# Nanobody substitutions against a Bacteroidia plasmid stabilization system protein

Target sequence: MALKIKWTEEAEETFDAVIEYLENKWTEKEARNFAQKTNKVIEQIQKNPYQFKASAVENVRKALVTKHNSLFYNVNEEDSIIELYSFWDNRKDPGKLQY

Starting nanobody (VHH): QVQLVETGGGLVQAGGSLRLSCATSGFLRNVFIAGWYRQAPGKERELVASIFGRTLTEYADSVKGRFTISRDNAKNTISLEMNSLKPDDTAVYYCNIILWGGRGDNNWGQGTQVTVSS

Here is the predicted structure of the unmutated complex.
């Protein structure tokens, strides 16, 4: 049975922030490419939820979406859900990372 | 599977407006791409408009500037506002969605007829 995807409010907000940044600083094409890469990463997580590295926080994993952006998520086996937590700009201060 | 129900079609005179709605049974937060397609008799189904997220839109050249796609996550609806309608816009209109992680499996509603008279 495939694991369901659950978007947290933070994941939605940070995804939208990346999209808005790419539209404004680059192009709509770059924003669409990011959305497509995100979709591919989500597909990969659904196929093998533990293939990406663990983060510093227990039960939270990090998947690279682009060289500049990572997706933090967890696998909730009890509920059969993959929870998307946040899109993080890898160029930001790692001391501010909650994950 | 997400169920889709299109509404809002009808008969309208050229130059008129219609608003189509697509109600979904699931939360739109899980939708990667939503789109409206149309099929006139004897023709292939063609893309009319699509939307990624809230703001990334794409339109067929024949409707650009006249049609607007939008989504309302609170109501779980995807809408197509059609202005300056032409007889060539006459078709059955279908909505379609692709969920995150998916590849665009055929998840279609029954369609809604739009007829534009001259």

The site was a mostly helical face of the plasmid stabilization system protein. From the starting nanobody's CDR1, R29 paired with target E12, and F32 lay against target A35, Q36 and N39. From CDR2, F52 and L56 packed around target R32, while R54 paired with target D16. From CDR3, W100 sat among target W7, F15, T38, N39 and I42, the G101 and G102 backbones hydrogen-bonded to target N39, and R103 paired with target E43.

All structures and binding outcomes here were computed, and none was measured in an assay. Numbering runs sequentially along each chain and follows no antibody scheme. Every substitution was in the nanobody, and each mutant was compared with its parent, the best design up to that point.

## L56I

The nanobody bearing L56I was predicted to stick to the target far worse than the parent. L56 had nestled among target I19, E23, A31 and R32, but the mutant could not be placed reliably. Isoleucine is as large and hydrophobic as leucine but branches closer to the backbone, so this patch probably selects for shape. Leucine stayed.

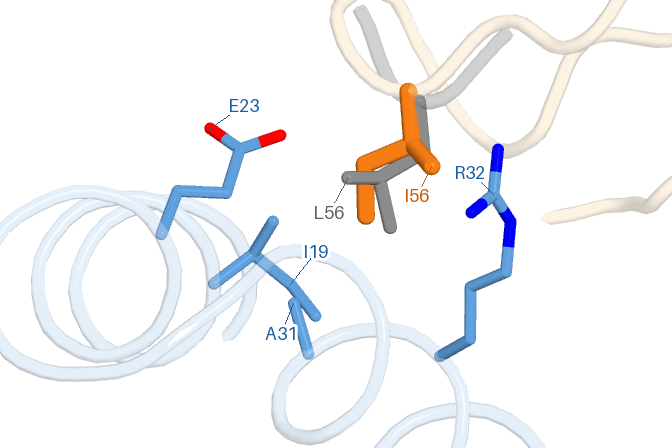
L56I overlaid on the parent's pose by target I19, E23, A31 and R32, with the old side chain gray, the new one orange and target residues blue. Throughout, dashed lines are the polar contacts of just the one model drawn; the text goes by what most predictions agree on, which may be fewer bonds.

## R29K/G101S

In simulations, R29K/G101S was predicted to bind much less favorably than the parent, with no dependable binding mode. Lysine kept the charge that R29 had offered target E12, while serine added a side chain where the G101 backbone met target N39. Either could have been responsible, and neither was kept.

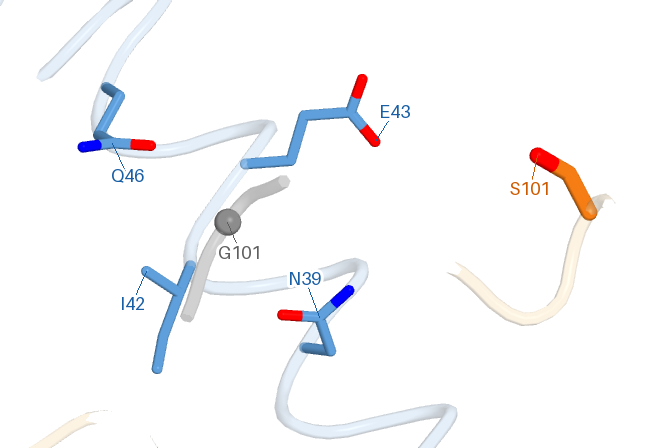
G101S overlaid on the parent's pose near target N39, I42, E43 and Q46.

## T57Y

Our model suggested that T57Y severely hindered recognition of the target, leaving the complex poorly defined. T57 in CDR2 had only grazed target R32, so lost contact hardly explains the drop. A bulky ring may have disturbed the loop next to L56. The parent was retained.

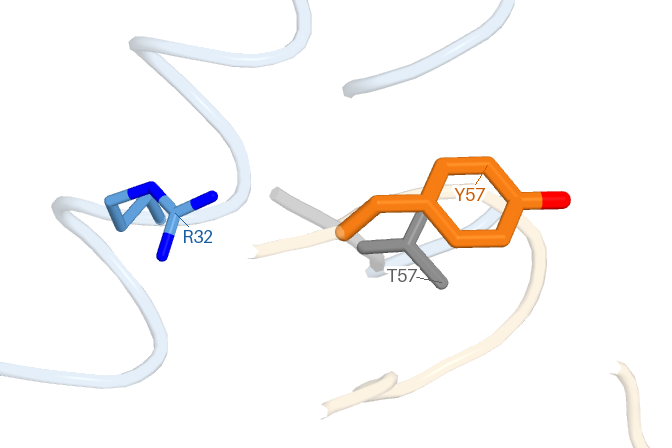
T57Y beside target R32.

## F52P/G101F

F52P/G101F was predicted to render the nanobody a far less potent binder, and no convincing complex emerged. Proline removed the ring that had rested on target R32, and phenylalanine brought bulk to the backbone contact with target N39. Both are plausible liabilities, but their effects could not be separated. The pair was dropped.

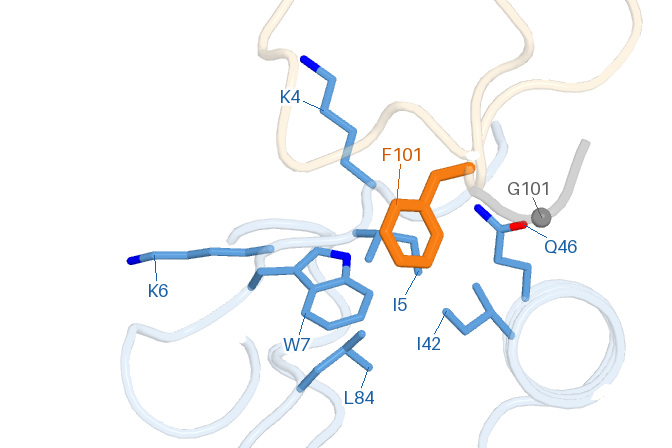
G101F overlaid on the parent's pose near target I5, W7, I42 and Q46.

## F52R/R103A

All told, F52R/R103A was expected to bind much more weakly, and its position on the target was uncertain. Arginine at 52 would replace aromatic packing on target R32 with a like charge, while alanine at 103 could not bridge to target E43. This mutant did not show which mattered more, and it was discarded.

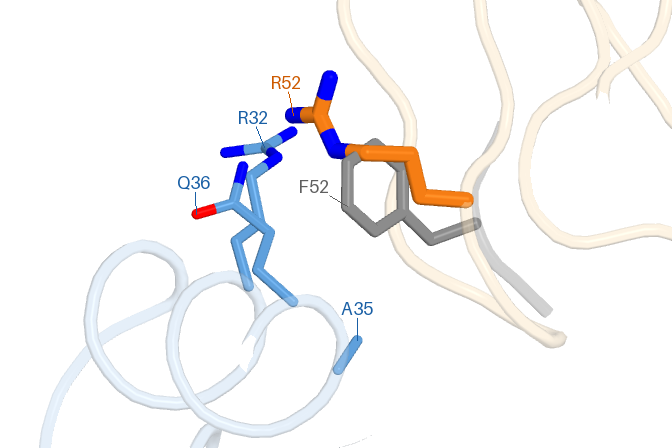
F52R overlaid on the parent's pose near target R32, A35 and Q36.

## R29K/G102N

The R29K/G102N nanobody was modelled as sticking far less well than the parent and found no reliable fit. Lysine could in principle still pair with target E12. Asparagine would restrict the flexible backbone through which G102 had reached target N39. R29K again came with a glycine substitution, so its own effect remained unknown. The parent stood.

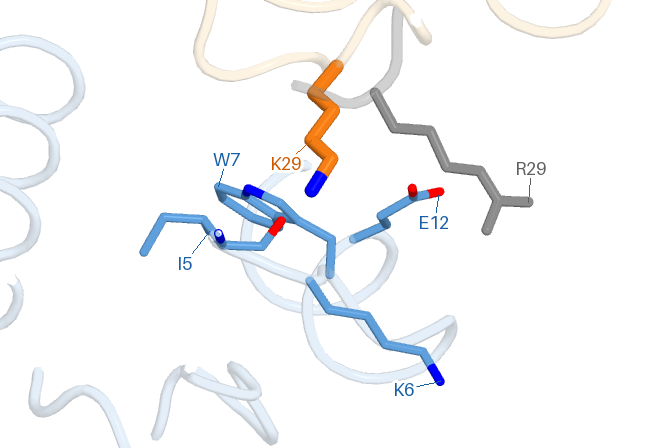
R29K overlaid on the parent's pose near target I5, K6, W7 and E12.

## R103S

In simulations, R103S was computed to bind about as favorably as the parent, which was kept. The salt bridge to target E43 disappeared, and serine made no lasting contact in its place. The bridge apparently added little, as is common when charged groups are already well solvated. That made F52R the likelier cause of the F52R/R103A loss.

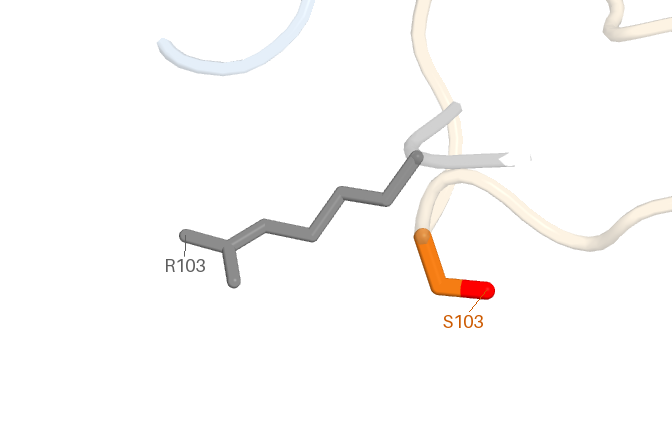
R103S with the parent overlaid on the mutant's pose and no target residue close enough to draw.

## E58P/G101S

Our model indicated that E58P/G101S greatly hindered recognition, and it could not settle on an orientation. E58 in CDR2 had lightly touched target R32, and proline would remove its charge and constrain the backbone. G101S again altered the stretch bonded to target N39. It had now featured in two large losses, though never alone. Neither substitution was adopted.

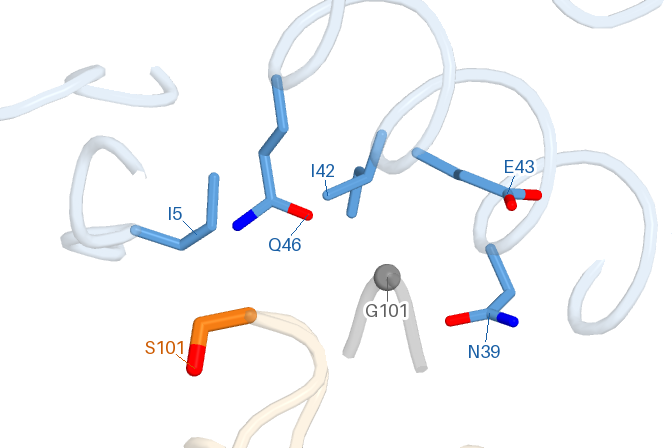
G101S overlaid on the parent's pose near target I5, N39, I42, E43 and Q46.

## R103N

R103N rendered the nanobody neither more nor less potent in the prediction and was not carried forward. Asparagine gave up the bridge to target E43 and made no persistent contact, while the G102 backbone gained a hydrogen bond to target Q46. As with serine, the arginine appeared dispensable.

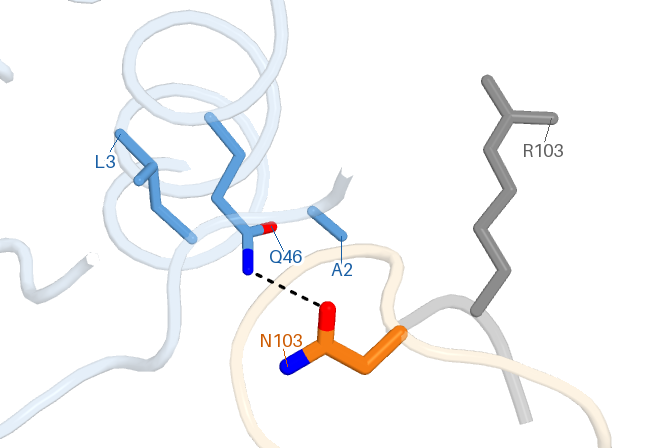
R103N near target A2, L3 and Q46, with the parent overlaid on the mutant's pose.

## G101T

Overall, G101T was predicted to bind far more weakly, without a trustworthy pose, so glycine stayed. This mutant isolated position 101. Glycine can approach a surface closely and adopt backbone angles that other residues disfavor, and either property may have supported its hydrogen bond to target N39. The same explanation would fit the mutants containing G101S and G101F.

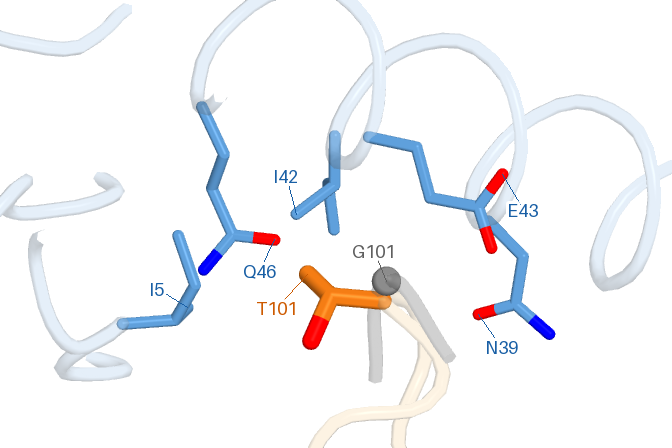
G101T near target I5, N39, I42, E43 and Q46.

## F32T

The nanobody carrying F32T was predicted to stick much more poorly than the parent, and its docking became uncertain. The F32 ring had covered target A35, Q36 and N39 along one helix. Threonine is smaller and more polar, and probably could not replace that broad contact. Phenylalanine was retained.

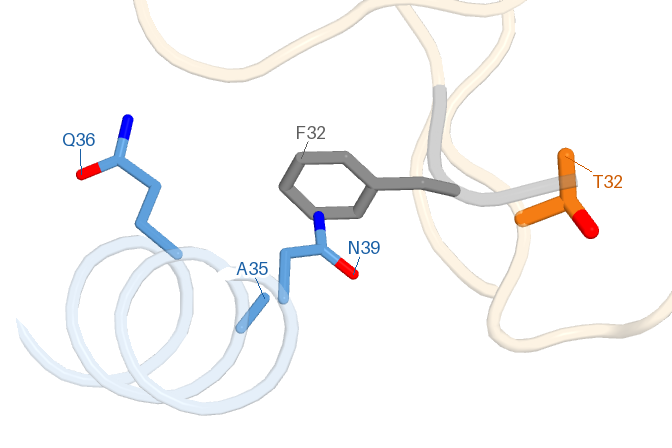
F32T against target A35, Q36 and N39.

## R103D

In the simulated complex, R103D was predicted to bind about as favorably as the parent and did not replace it. Aspartate lost the bridge to target E43 and just brushed target Q46, to which the G102 backbone again gained a hydrogen bond. Even a charge reversal was tolerated, suggesting that the target asks little of this side chain.

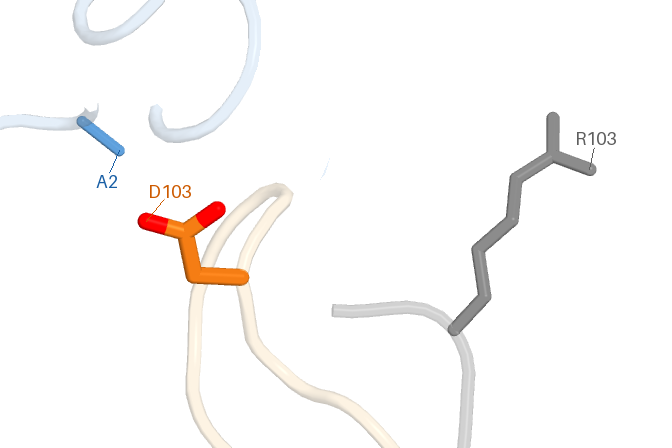
R103D near target A2, with the parent overlaid on the mutant's pose.

## R29S

Our model suggested that R29S enhanced recognition of the target, and this mutant became the parent. Arginine had packed on target E12 and formed a salt bridge with it, whereas serine only skimmed target W7 and E12. The contacts do not explain the gain. Possibly a long side chain cost more to accommodate here than its bridge returned.

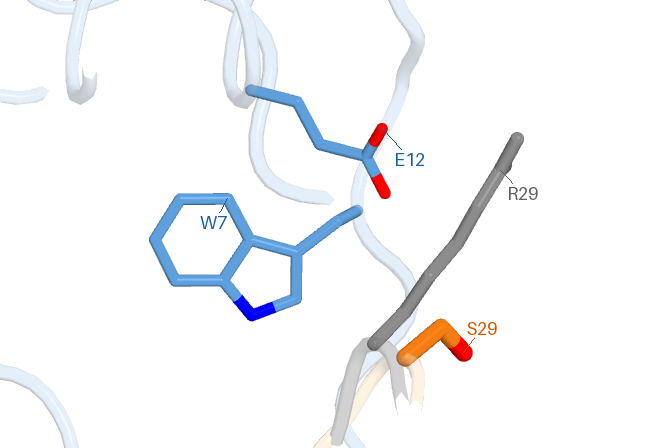
R29S beside target W7 and E12.

## F32Y/G102R

F32Y/G102R was computed to leave the nanobody far less potent, with no well-defined complex. Tyrosine added a hydroxyl to the ring lying on target A35, Q36 and N39, and arginine put a long, charged side chain at the second backbone contact with target N39. Crowding at either position could account for the loss. The R29S parent was kept.

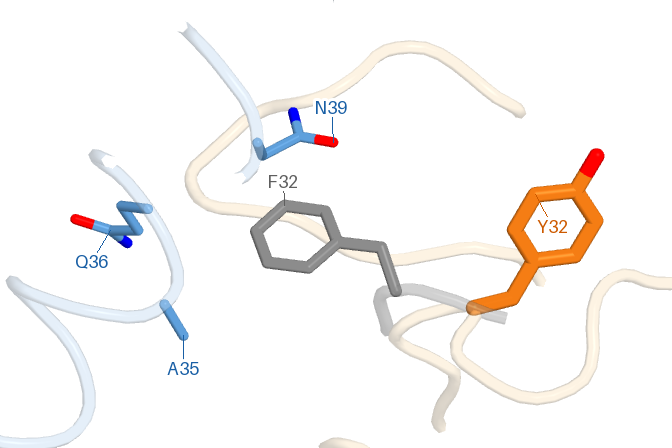
F32Y overlaid on the parent's pose by target A35, Q36 and N39.

## L56A

On the whole, L56A was expected to bind much more weakly and could not be docked with confidence. In this parent, L56 packed against target E23, E28, A31 and R32, a patch that alanine would leave largely uncovered. Together with L56I, this suggested that both the reach and the shape of leucine mattered. It was again retained.

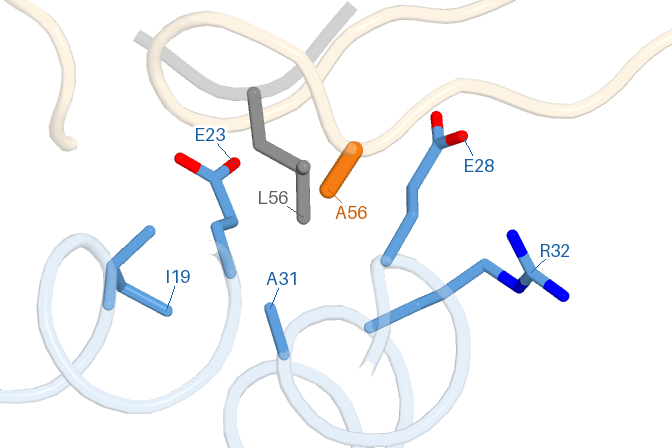
L56A among target I19, E23, E28, A31 and R32.

## T55I

The nanobody bearing T55I was predicted to stick better than the parent and took its place. In CDR2, T55 had made only glancing contact with target D16 and I19, whereas isoleucine packed on both and on target E20. L56 also regained its contact with target I19, although a salt bridge between nanobody E58 and target R32 was lost. Isoleucine keeps threonine's branching with more nonpolar surface, and better burial of target I19 probably outweighed that loss.

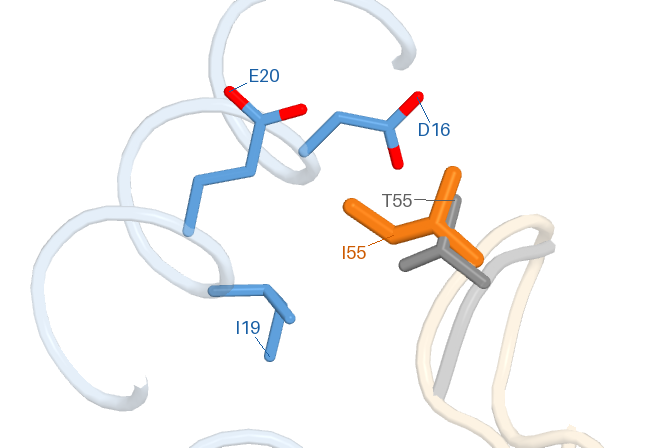
T55I against target D16, I19 and E20.

## G101P/R103W

In simulations, G101P/R103W was predicted to bind less favorably than the parent and was set aside. Proline packed on target I42, E43 and Q46, but the backbone hydrogen bond to target N39 was gone. Tryptophan packed on target N39, giving up arginine's bridge to target E43 along with its proximity to the like-charged target K47. The new packing evidently did not compensate. Given the earlier tolerance at 103, proline was the likelier cause, though tryptophan was never tested alone.

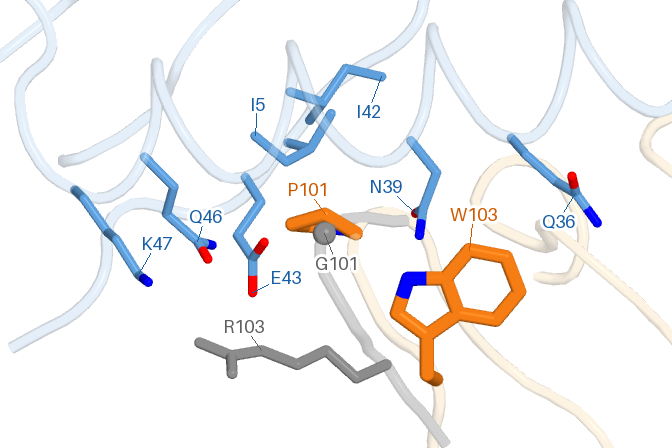
G101P and R103W near target N39, I42, E43, Q46 and K47.

## F52Y/G104D

Our model indicated that F52Y/G104D enhanced recognition, and both substitutions were carried forward. Tyrosine packed on target R32 and A35, as phenylalanine had in the parent. Position 104 in CDR3 made no sustained target contact as either glycine or aspartate. These unchanged contacts leave the gain unexplained, and neither substitution can be credited alone.

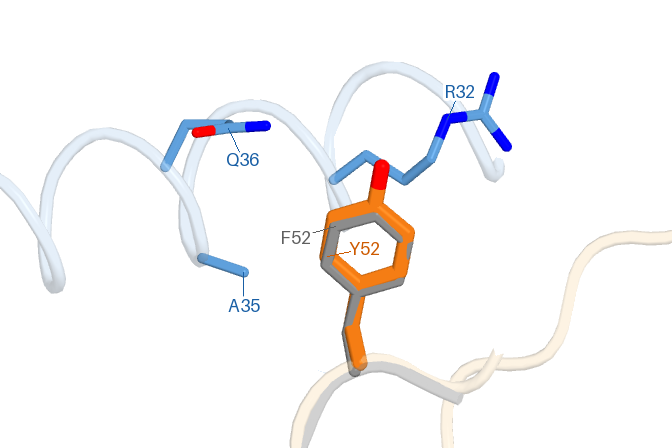
F52Y beside target R32, A35 and Q36.

## R54L/G102Q

R54L/G102Q was predicted to render the nanobody less potent and was not kept. R54 had packed on target E12 and formed salt bridges with target E12 and D16, while leucine merely grazed the latter. Q102 preserved the backbone hydrogen bond to target N39. Removing a positive charge from the acidic patch was therefore the more visible cost, although glutamine may have contributed.

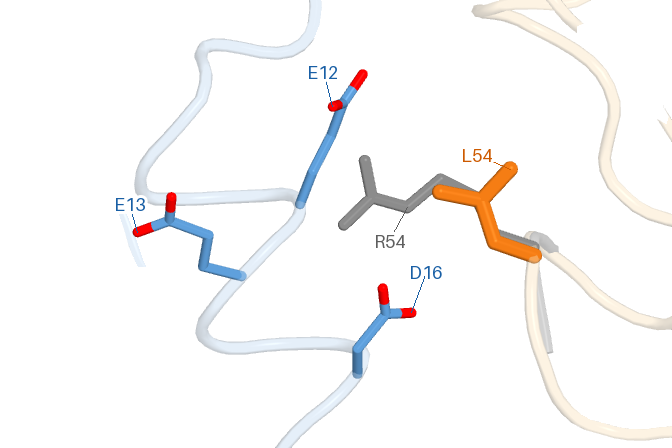
R54L near target E12, E13 and D16.

## The resulting design

The best design overall was R29S/F52Y/T55I/G104D. It was predicted to bind far better than the starting nanobody, with a confidently modelled interface.

Final sequence: QVQLVETGGGLVQAGGSLRLSCATSGFLSNVFIAGWYRQAPGKERELVASIYGRILTEYADSVKGRFTISRDNAKNTISLEMNSLKPDDTAVYYCNIILWGGRDDNNWGQGTQVTVSS

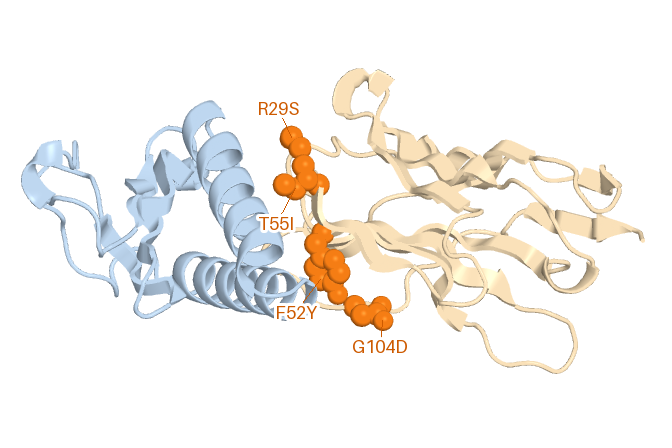
The whole final complex, with the target pale blue, the nanobody pale orange and side chains that differ from the start as orange spheres.

## What the target wants

The predictions favored close packing on the target's helices: phenylalanine at nanobody position 32 over target A35, Q36 and N39, an aromatic ring at 52 against target R32, and isoleucine at 55 with leucine at 56 around target I19. In CDR3, they favored glycine at 101 and, less certainly, at 102, where the backbone bonded to target N39. W100 packed extensively around target W7, F15 and I42 but was never varied.

Salt bridges differed in their apparent value. Arginine at nanobody position 54, facing target E12 and D16, looked worth keeping, although the evidence came from a double mutant. Position 103 accepted serine, asparagine or aspartate, and position 29 did better with serine than with arginine.

The predictions argued against shrinking F32, shrinking or reshaping L56, placing a bulky ring at 57, and adding a side chain at 101. Proline or arginine at 52 also looked risky, though each was tried only alongside another substitution.